Mutational analysis of a minibinder against an Acetobacteraceae tRNA-binding protein

The target was a tRNA-binding protein from Acetobacteraceae.

Target sequence: MEPDSGQPAFSTASDALDIRVGTVTQARLDAGVTQMWIDFGPQFGIRRTATKLSKRYKADQLIGSQVCAVVNPRPQVTSFNQVLALGMPDRSGEVVLIRPDQRVPDGGKLF

Starting binder sequence: DWFLEQFRELAKRYTSDSDIAKEAVDIAEAAYRALDSGDDEEFKRAFRKLQERAEELEKNGRKRESALFYLLMALLYTLKIQ

A model of the two together, with the target as the first chain:
């Protein structure tokens, strides 16, 4: 068990990095960019993002799947990106999404 | 700059070793600024350095500090692909 860190309680609630899980409800592939609308549950609602993904991600395969995202980026990286979907390169350098390995509630916090 | 502040905060939460914390933040800042300037070669260098340090720390049983470096990699890469 870790002791209290001395962190101000309020600084972690409002401005701290916030990563959550959401379900893709709409996706559109356009010129090497994948646009996604992601449902983070009733508290956060649907948020949009555009990201560069491997060509393996088809729109119909994305819809219904869950992704992890930074839900509070400041400032927004672009005006379209309300959230930032997490990704990493695979062995061939292709972008892959970071996902929960089993379904979890939408809006669930990673840390 | 908000992301740089988050990198510093994460380093403080993941280690009490000020040398490792400074190293993590310095490399992450280099990668972050490389994204801003469009310097793909510098981004790759800094990203690879984060990975090498994460692997070394893991190999040495310093799992929490290794996780810091992997988390910084994930955040920086996520910024790169926006």
């Amino acid at each position: 068990m870790e002791p209290d860190s001395g962190q101000p309680a309020f600084s972690t609630a409002s401005d701290a990095l916030d990563i959550r899980v959401g379900t893709v409800t709409q996706a559109r592939l356009d010129a090497g960019v994948t646009q996604m609308w992601i449902d983070f549950g009733p508290q956060f609602g649907i948020r949009r993002t555009a990201t560069k993904l491997s060509k393996r991600y088809k729109a119909d395969q994305l819809i219904g799947s869950q992704v992890c995202a930074v839900v509070n980026p400041r400032p927004q990286v672009t005006s379209f990106n309300q959230v930032l979907a997490l990704g990493m390169p695979d062995r061939s350098g292709e972008v892959v999404l970071i996902r929960p390995d089993q379904r979890v509630p939408d809006g669930g916090k990673l840390f | 700059d908000w992301f740089l502040e988050q990198f510093r905060e994460l380093a403080k939460r993941y280690t009490s070793d000020s040398d490792i914390a400074k190293e993590a933040v310095d490399i992450a800042e280099a990668a972050y600024r490389a994204l801003d300037s469009g310097d793909d070669e510098e981004f790759k260098r800094a990203f690879r350095k984060l990975q090498e340090r994460a692997e070394e720390l893991e190999k040495n049983g310093r799992k929490r500090e290794s996780a810091l470096f992997y988390l910084l990699m994930a955040l920086l890469y996520t910024l790169k692909i926006q």

All structures and binding effects were predicted by computer, and none was measured.

1. Judged against the starting sequence, Phe3→Glu, Arg64→Gln and Gln82→Phe together diminished predicted binding. In binder helix 1, Glu3 traded packing against target Leu84 for a salt bridge to target Arg74, which the neighboring binder Trp2 no longer contacted. At the binder's C-terminus, Phe82 lay against target Thr51, Asn81 and Leu84 but lacked the glutamine's hydrogen bonds to Thr49 and Asn81. Position 64 made no lasting contact in either form. The new interactions apparently did not repay those lost, and the starting design remained the parent sequence.

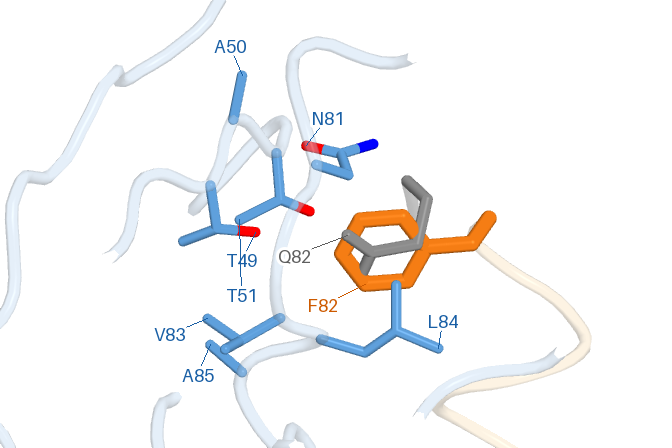
Gln82→Phe, with the old side chain in gray, the new one in orange, and target residues including Thr49, Thr51, Asn81 and Leu84 in blue. Each close-up shows one of several predicted models, with close polar atoms joined by dashes; only those that persist from model to model count as bonds in the text.

2. When Phe3→Trp was modeled, the complex was stabilized. Phenylalanine had reached only target Leu84, whereas the larger indole also met Leu17 and Val70. Fuller coverage of this hydrophobic patch probably accounted for the gain, and Trp3 entered the parent sequence.

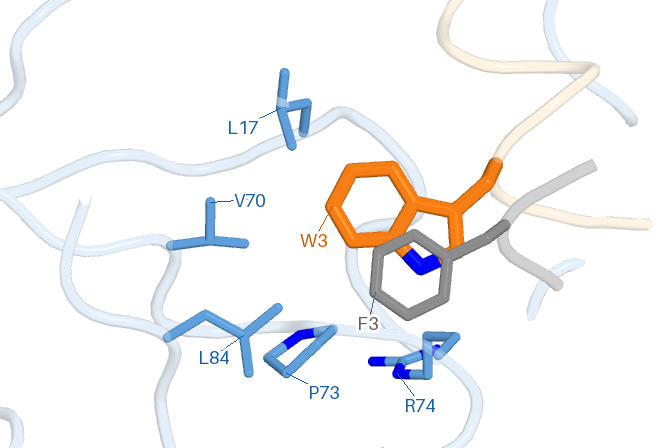
Phe3→Trp beside target Leu17, Val70 and Leu84.

3. A variant carrying Glu5→Pro, Glu9→Lys and Lys12→Arg was built from the parent sequence and was predicted to bind neither more strongly nor more weakly. None of these helix 1 positions engaged the target steadily before or after mutation. Elsewhere, binder Gln82 gained contact with target Val77, while binder Ile81 lost its backbone hydrogen bonds to target Thr51 and Lys52. The mutations were not retained.

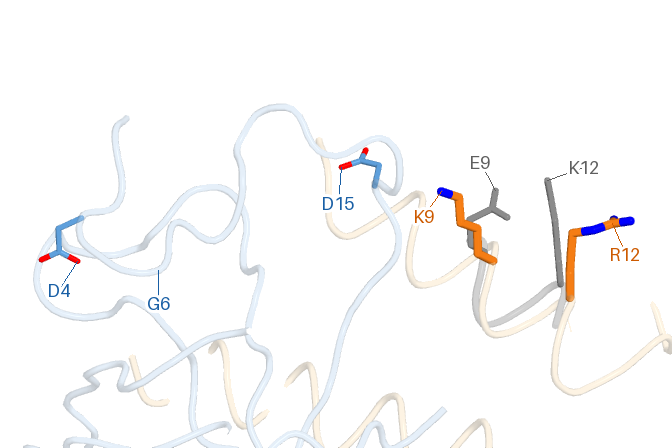
Glu9→Lys and Lys12→Arg with target Asp4, Gly6 and Asp15.

4. Trp2→Gln, Arg13→Met and Thr78→Lys gave a far worse predicted binder. The design could not be placed reliably on the target, so only the former contacts offered clues. Binder Trp2 had hydrogen-bonded to the target's Asp15 backbone and rested against Leu17, Asn72, Pro73 and Arg74. Binder Thr78, in helix 4, had sat against target Leu84 and Leu86 while bonding to the Gly87 backbone, a setting probably ill suited to a long, charged lysine. Arg13 had lacked a steady partner. The parent sequence was kept.

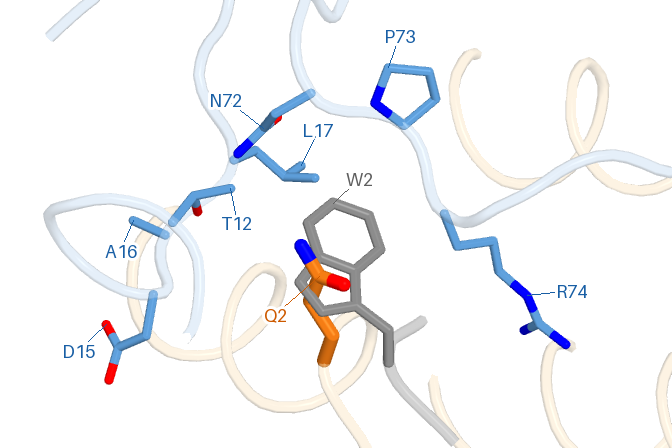
Trp2→Gln with target Asp15, Leu17, Asn72, Pro73 and Arg74.

5. Tyr77→Phe was evaluated, and this design was predicted to bind about as strongly as the parent sequence. From binder helix 4, either ring covered target Gly87, Met88, Pro89 and Val95, suggesting that the hydroxyl group contributed little. The parent sequence was unchanged.

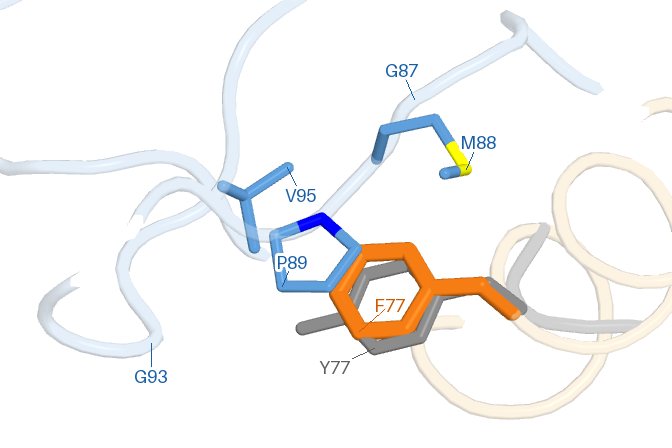
Tyr77→Phe beside target Gly87, Met88, Pro89 and Val95.

6. With Gln6→Asn, Glu9→Arg and Tyr77→Phe, the binder was predicted to hold the target more firmly. Asn6 preserved the glutamine's hydrogen bonds to the target backbone at Asp15 and Leu17, and Phe77 preserved the tyrosine's packing. Whereas Glu9 had made no steady contact, Arg9 lay along target Asp15 and Ala16 and bonded to the Asp15 backbone. A long, cationic hydrogen-bond donor beside an acidic residue was a plausible source of the gain, although no design isolated it. Binder Ile81 again lost its backbone bonds to the target, which suggested that they were dispensable. All three mutations were carried forward.

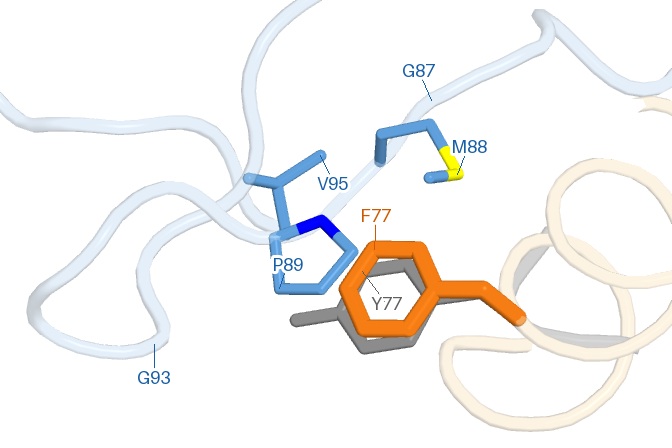
Tyr77→Phe with target Gly87, Met88, Pro89, Gly93 and Val95.

7. Relative to the parent sequence, Leu75→Ile conferred essentially no change in predicted binding. The leucine in helix 4 had packed against target Leu17, whereas the β-branched isoleucine only grazed Leu17 and Leu86. Binder Trp3 gained contact with target Pro73, possibly offsetting the looser fit. The parent sequence stayed as it was.

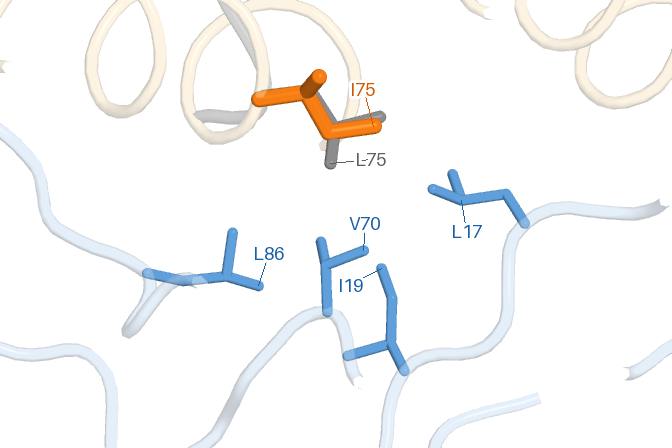
Leu75→Ile with target Leu17, Ile19, Val70 and Leu86.

8. When Arg13→Gln, Gln51→Leu and Leu75→Ile were modeled together, the complex was stabilized. Gln13 only brushed target Phe111, against which Arg13 had packed in the parent sequence, and position 51 in helix 3 had no steady target contact as either residue. Ile75 lightly touched target Leu17, Ile19 and Leu86, and binder Trp3 again reached target Pro73. These contacts did not explain the improvement. All three mutations joined the parent sequence.

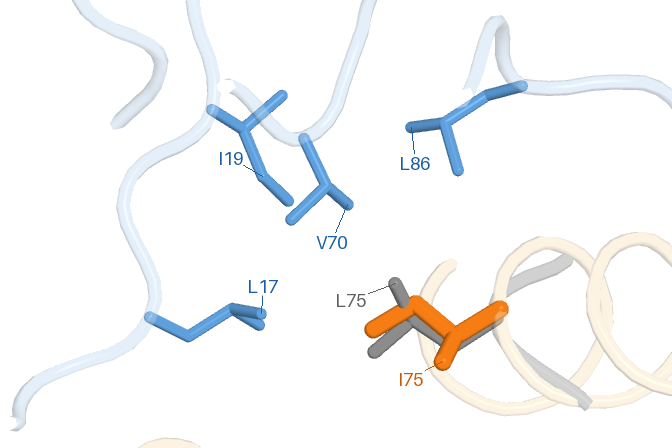
Leu75→Ile near target Leu17, Ile19, Val70 and Leu86.

9. The Leu71→Trp, Ala74→Gln and Ile81→Asn variant of the parent sequence was predicted to be much the weaker binder. Along helix 4, Trp71 added target Ile19 and Phe111 to the existing Leu110 contact, Gln74 stayed on target Met88, and binder Asn81 formed hydrogen bonds to target Thr51 and Lys52. However, binder Leu10, Phe47 and Met73 lost their respective contacts with target Leu17, Pro89 and Met88. The added bulk at positions 71 and 74 may have kept the surrounding surface from seating. The design was discarded.

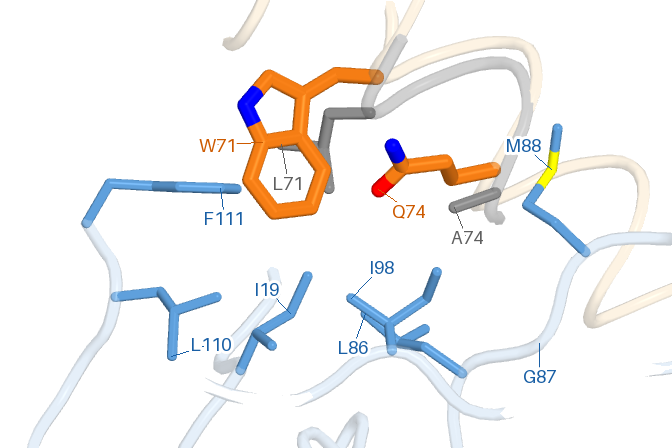
Ala74→Gln and Leu71→Trp with target Ile19, Met88, Leu110 and Phe111.

10. Arg9→Lys, Ala74→Val and Leu79→Phe produced a far worse binder in the predictions. Val74 reached beyond target Met88 to Leu86 and Ile98, and Phe79 packed against target Val70 and Leu84, where leucine had only skimmed Leu84. In helix 1, however, Lys9 lost the arginine's hold on target Asp15, and Leu10 lost contact with target Leu17. Extra packing along helix 4 may thus have come at the expense of helix 1. None of the mutations was kept.

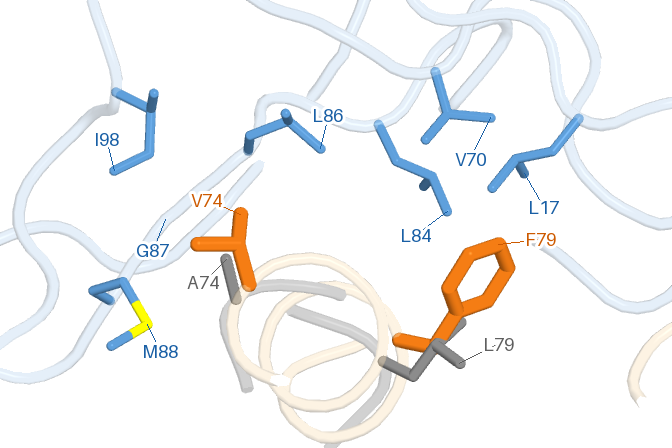
Ala74→Val and Leu79→Phe with target Val70, Leu84, Leu86, Met88 and Ile98.

11. Asn60→Ala was evaluated, and its computed binding was about equal to that of the parent sequence. This helix 3 position had no persistent target contact with either side chain, consistent with the neutral result. Asn60 was retained.

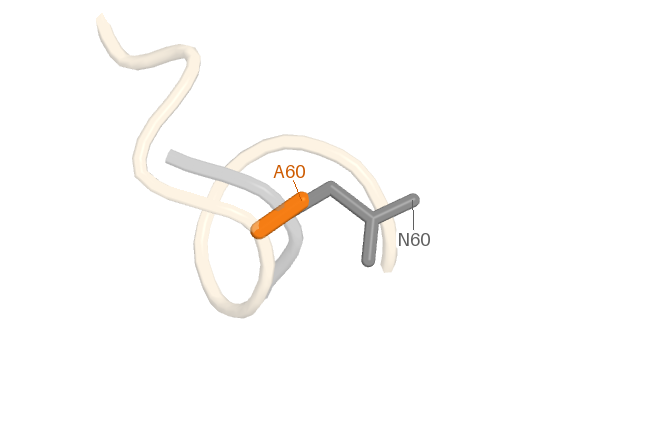
Asn60→Ala, with no target residue near enough to be drawn.

12. With Trp3→Met, Asn6→Met and Ile81→Trp, the binder was expected to hold the target far less firmly. No reliable bound arrangement emerged. Methionine could offer neither the broad ring of Trp3 nor the hydrogen-bonding amide of Asn6, and tryptophan may have been too large where Ile81 had met target Val95. These effects could not be separated, and the design was dropped.

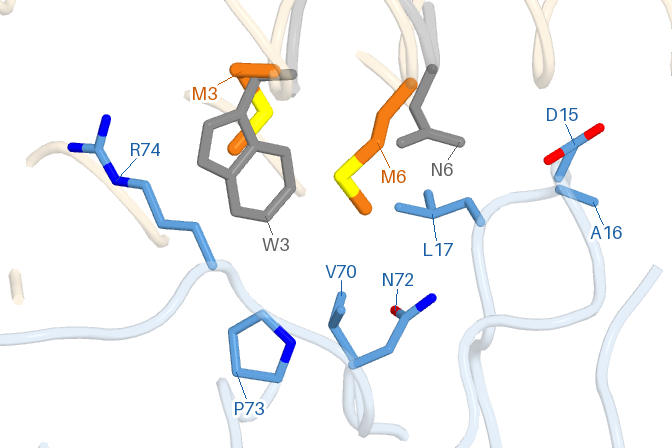
Asn6→Met and Trp3→Met with target Asp15, Ala16, Leu17, Val70 and Pro73.

13. Compared with the parent sequence, Arg64→Ile diminished predicted binding. The arginine in helix 4 had made only glancing contact with target Phe111, and isoleucine made no steady contact. So small a difference did not readily explain the result, although loss of the positive charge may have mattered. Arg64 was kept.

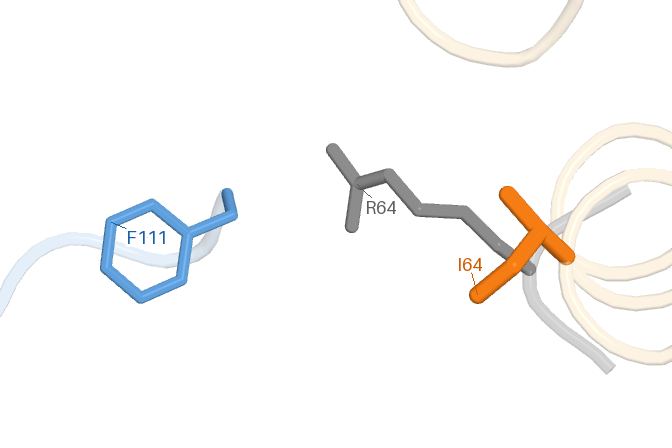
Arg64→Ile with target Phe111.

14. When Ala74→Ser, Ile75→Val and Phe77→Ser were modeled, the complex was greatly destabilized. Both serines hydrogen-bonded to the target's Gly87 backbone, but the ring that had covered Gly87, Met88, Pro89 and Val95 was gone. Val75 scarcely reached target Leu86, and binder Thr78 lost its packing there. Small polar groups appeared to be a poor substitute for nonpolar coverage of these strands, and the mutations were rejected.

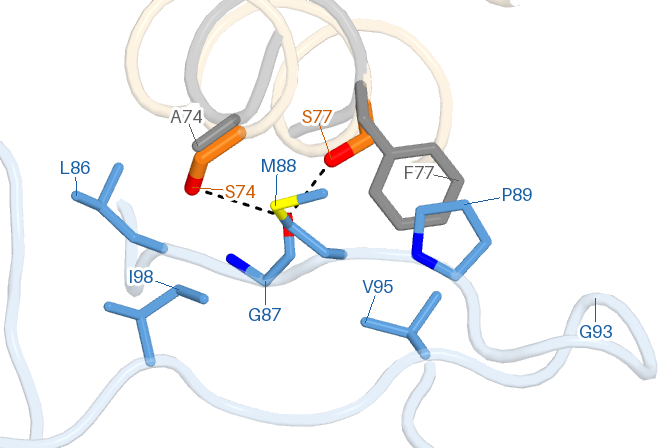
Phe77→Ser and Ala74→Ser with target Gly87, Met88, Pro89 and Val95.

15. A variant combining Trp2→Leu, Ala74→Gly and Phe77→Met was built from the parent sequence and was predicted to be the weaker binder by a wide margin. Its position on the target was uncertain. Two interfacial aromatic side chains had been removed, and glycine, which tends to destabilize helices, lacked the methyl group that had met target Met88. Any of these changes could have contributed, and none was adopted.

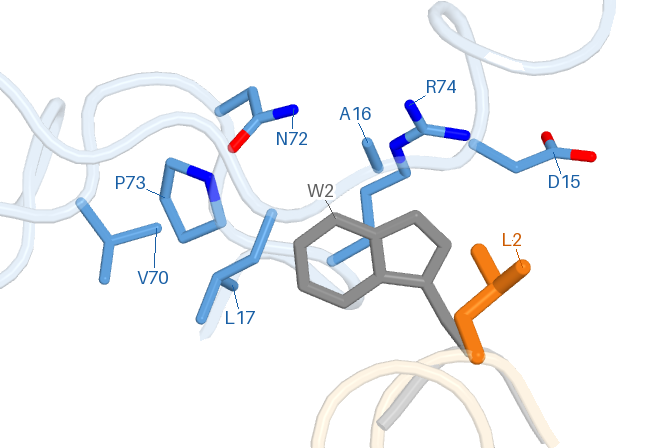
Trp2→Leu with target Asp15, Leu17, Asn72, Pro73 and Arg74.

16. Trp2→Gln alone gave a far worse predicted binder. Glutamine kept only a faint contact with target Arg74, losing the hydrogen bonds to Asp15 and the packing against Leu17, Asn72 and Pro73. Binder Trp3 also lost target Pro73, and binder Asn6 lost both its contact with target Ala16 and its bond to the Leu17 backbone. Trp2 therefore appeared to anchor its neighbors, and its removal may have contributed to the outcomes of designs 4 and 15. The mutation was not retained.

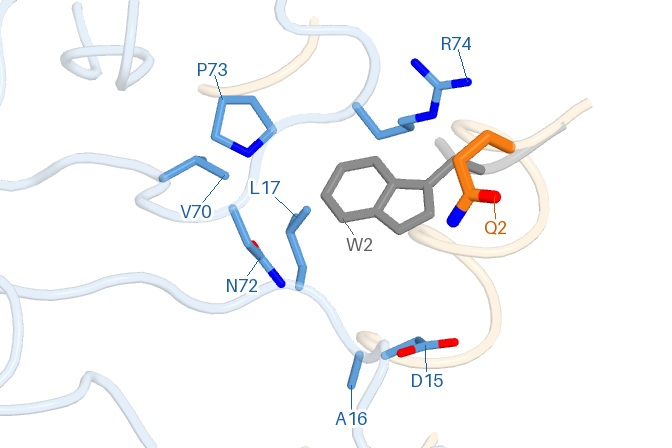
Trp2→Gln beside target Asp15, Ala16, Leu17, Asn72, Pro73 and Arg74.

Design 8 was the best overall, with a confidently modeled interface and far better predicted binding than the starting sequence. It carried Phe3→Trp, Gln6→Asn, Glu9→Arg, Arg13→Gln, Gln51→Leu, Leu75→Ile and Tyr77→Phe.

Final binder sequence: DWWLENFRRLAKQYTSDSDIAKEAVDIAEAAYRALDSGDDEEFKRAFRKLLERAEELEKNGRKRESALFYLLMAILFTLKIQ

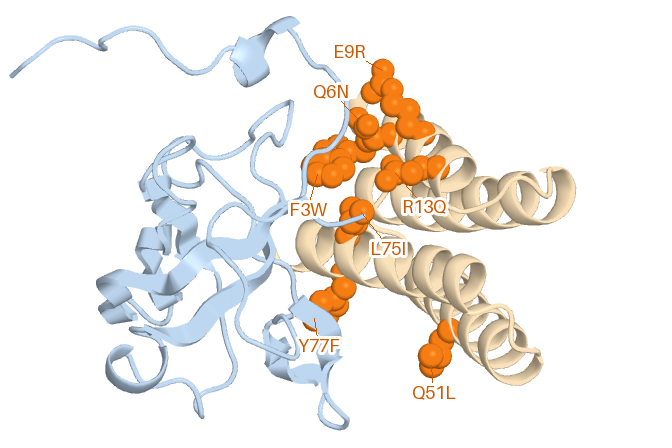
The final complex, with the target in pale blue, the binder in pale orange, and side chains that differ from the start as orange spheres.

The predictions favored an interface carried by binder helices 1 and 4. In helix 1, they favored tryptophan at position 2, bridging target Asp15 and the Asn72–Arg74 loop, and at position 3, covering target Leu17, Val70 and Leu84. Single mutations supported both. Combined mutations pointed less directly to an amide at position 6 and arginine at position 9, both bonding to the target backbone around Asp15.

In helix 4, the favored pattern was a small alanine at position 74 against target Met88, phenylalanine or tyrosine at 77 over target Pro89 and Val95, threonine at 78 bonding to the target's Gly87 backbone, and aliphatic residues at 71, 75 and 81, although most of this evidence came from combined mutations. Arginine was preferred to isoleucine at position 64. The predictions disfavored designs that removed the interfacial aromatic rings or added bulk at and around position 74, even when they gained new hydrogen bonds or packing.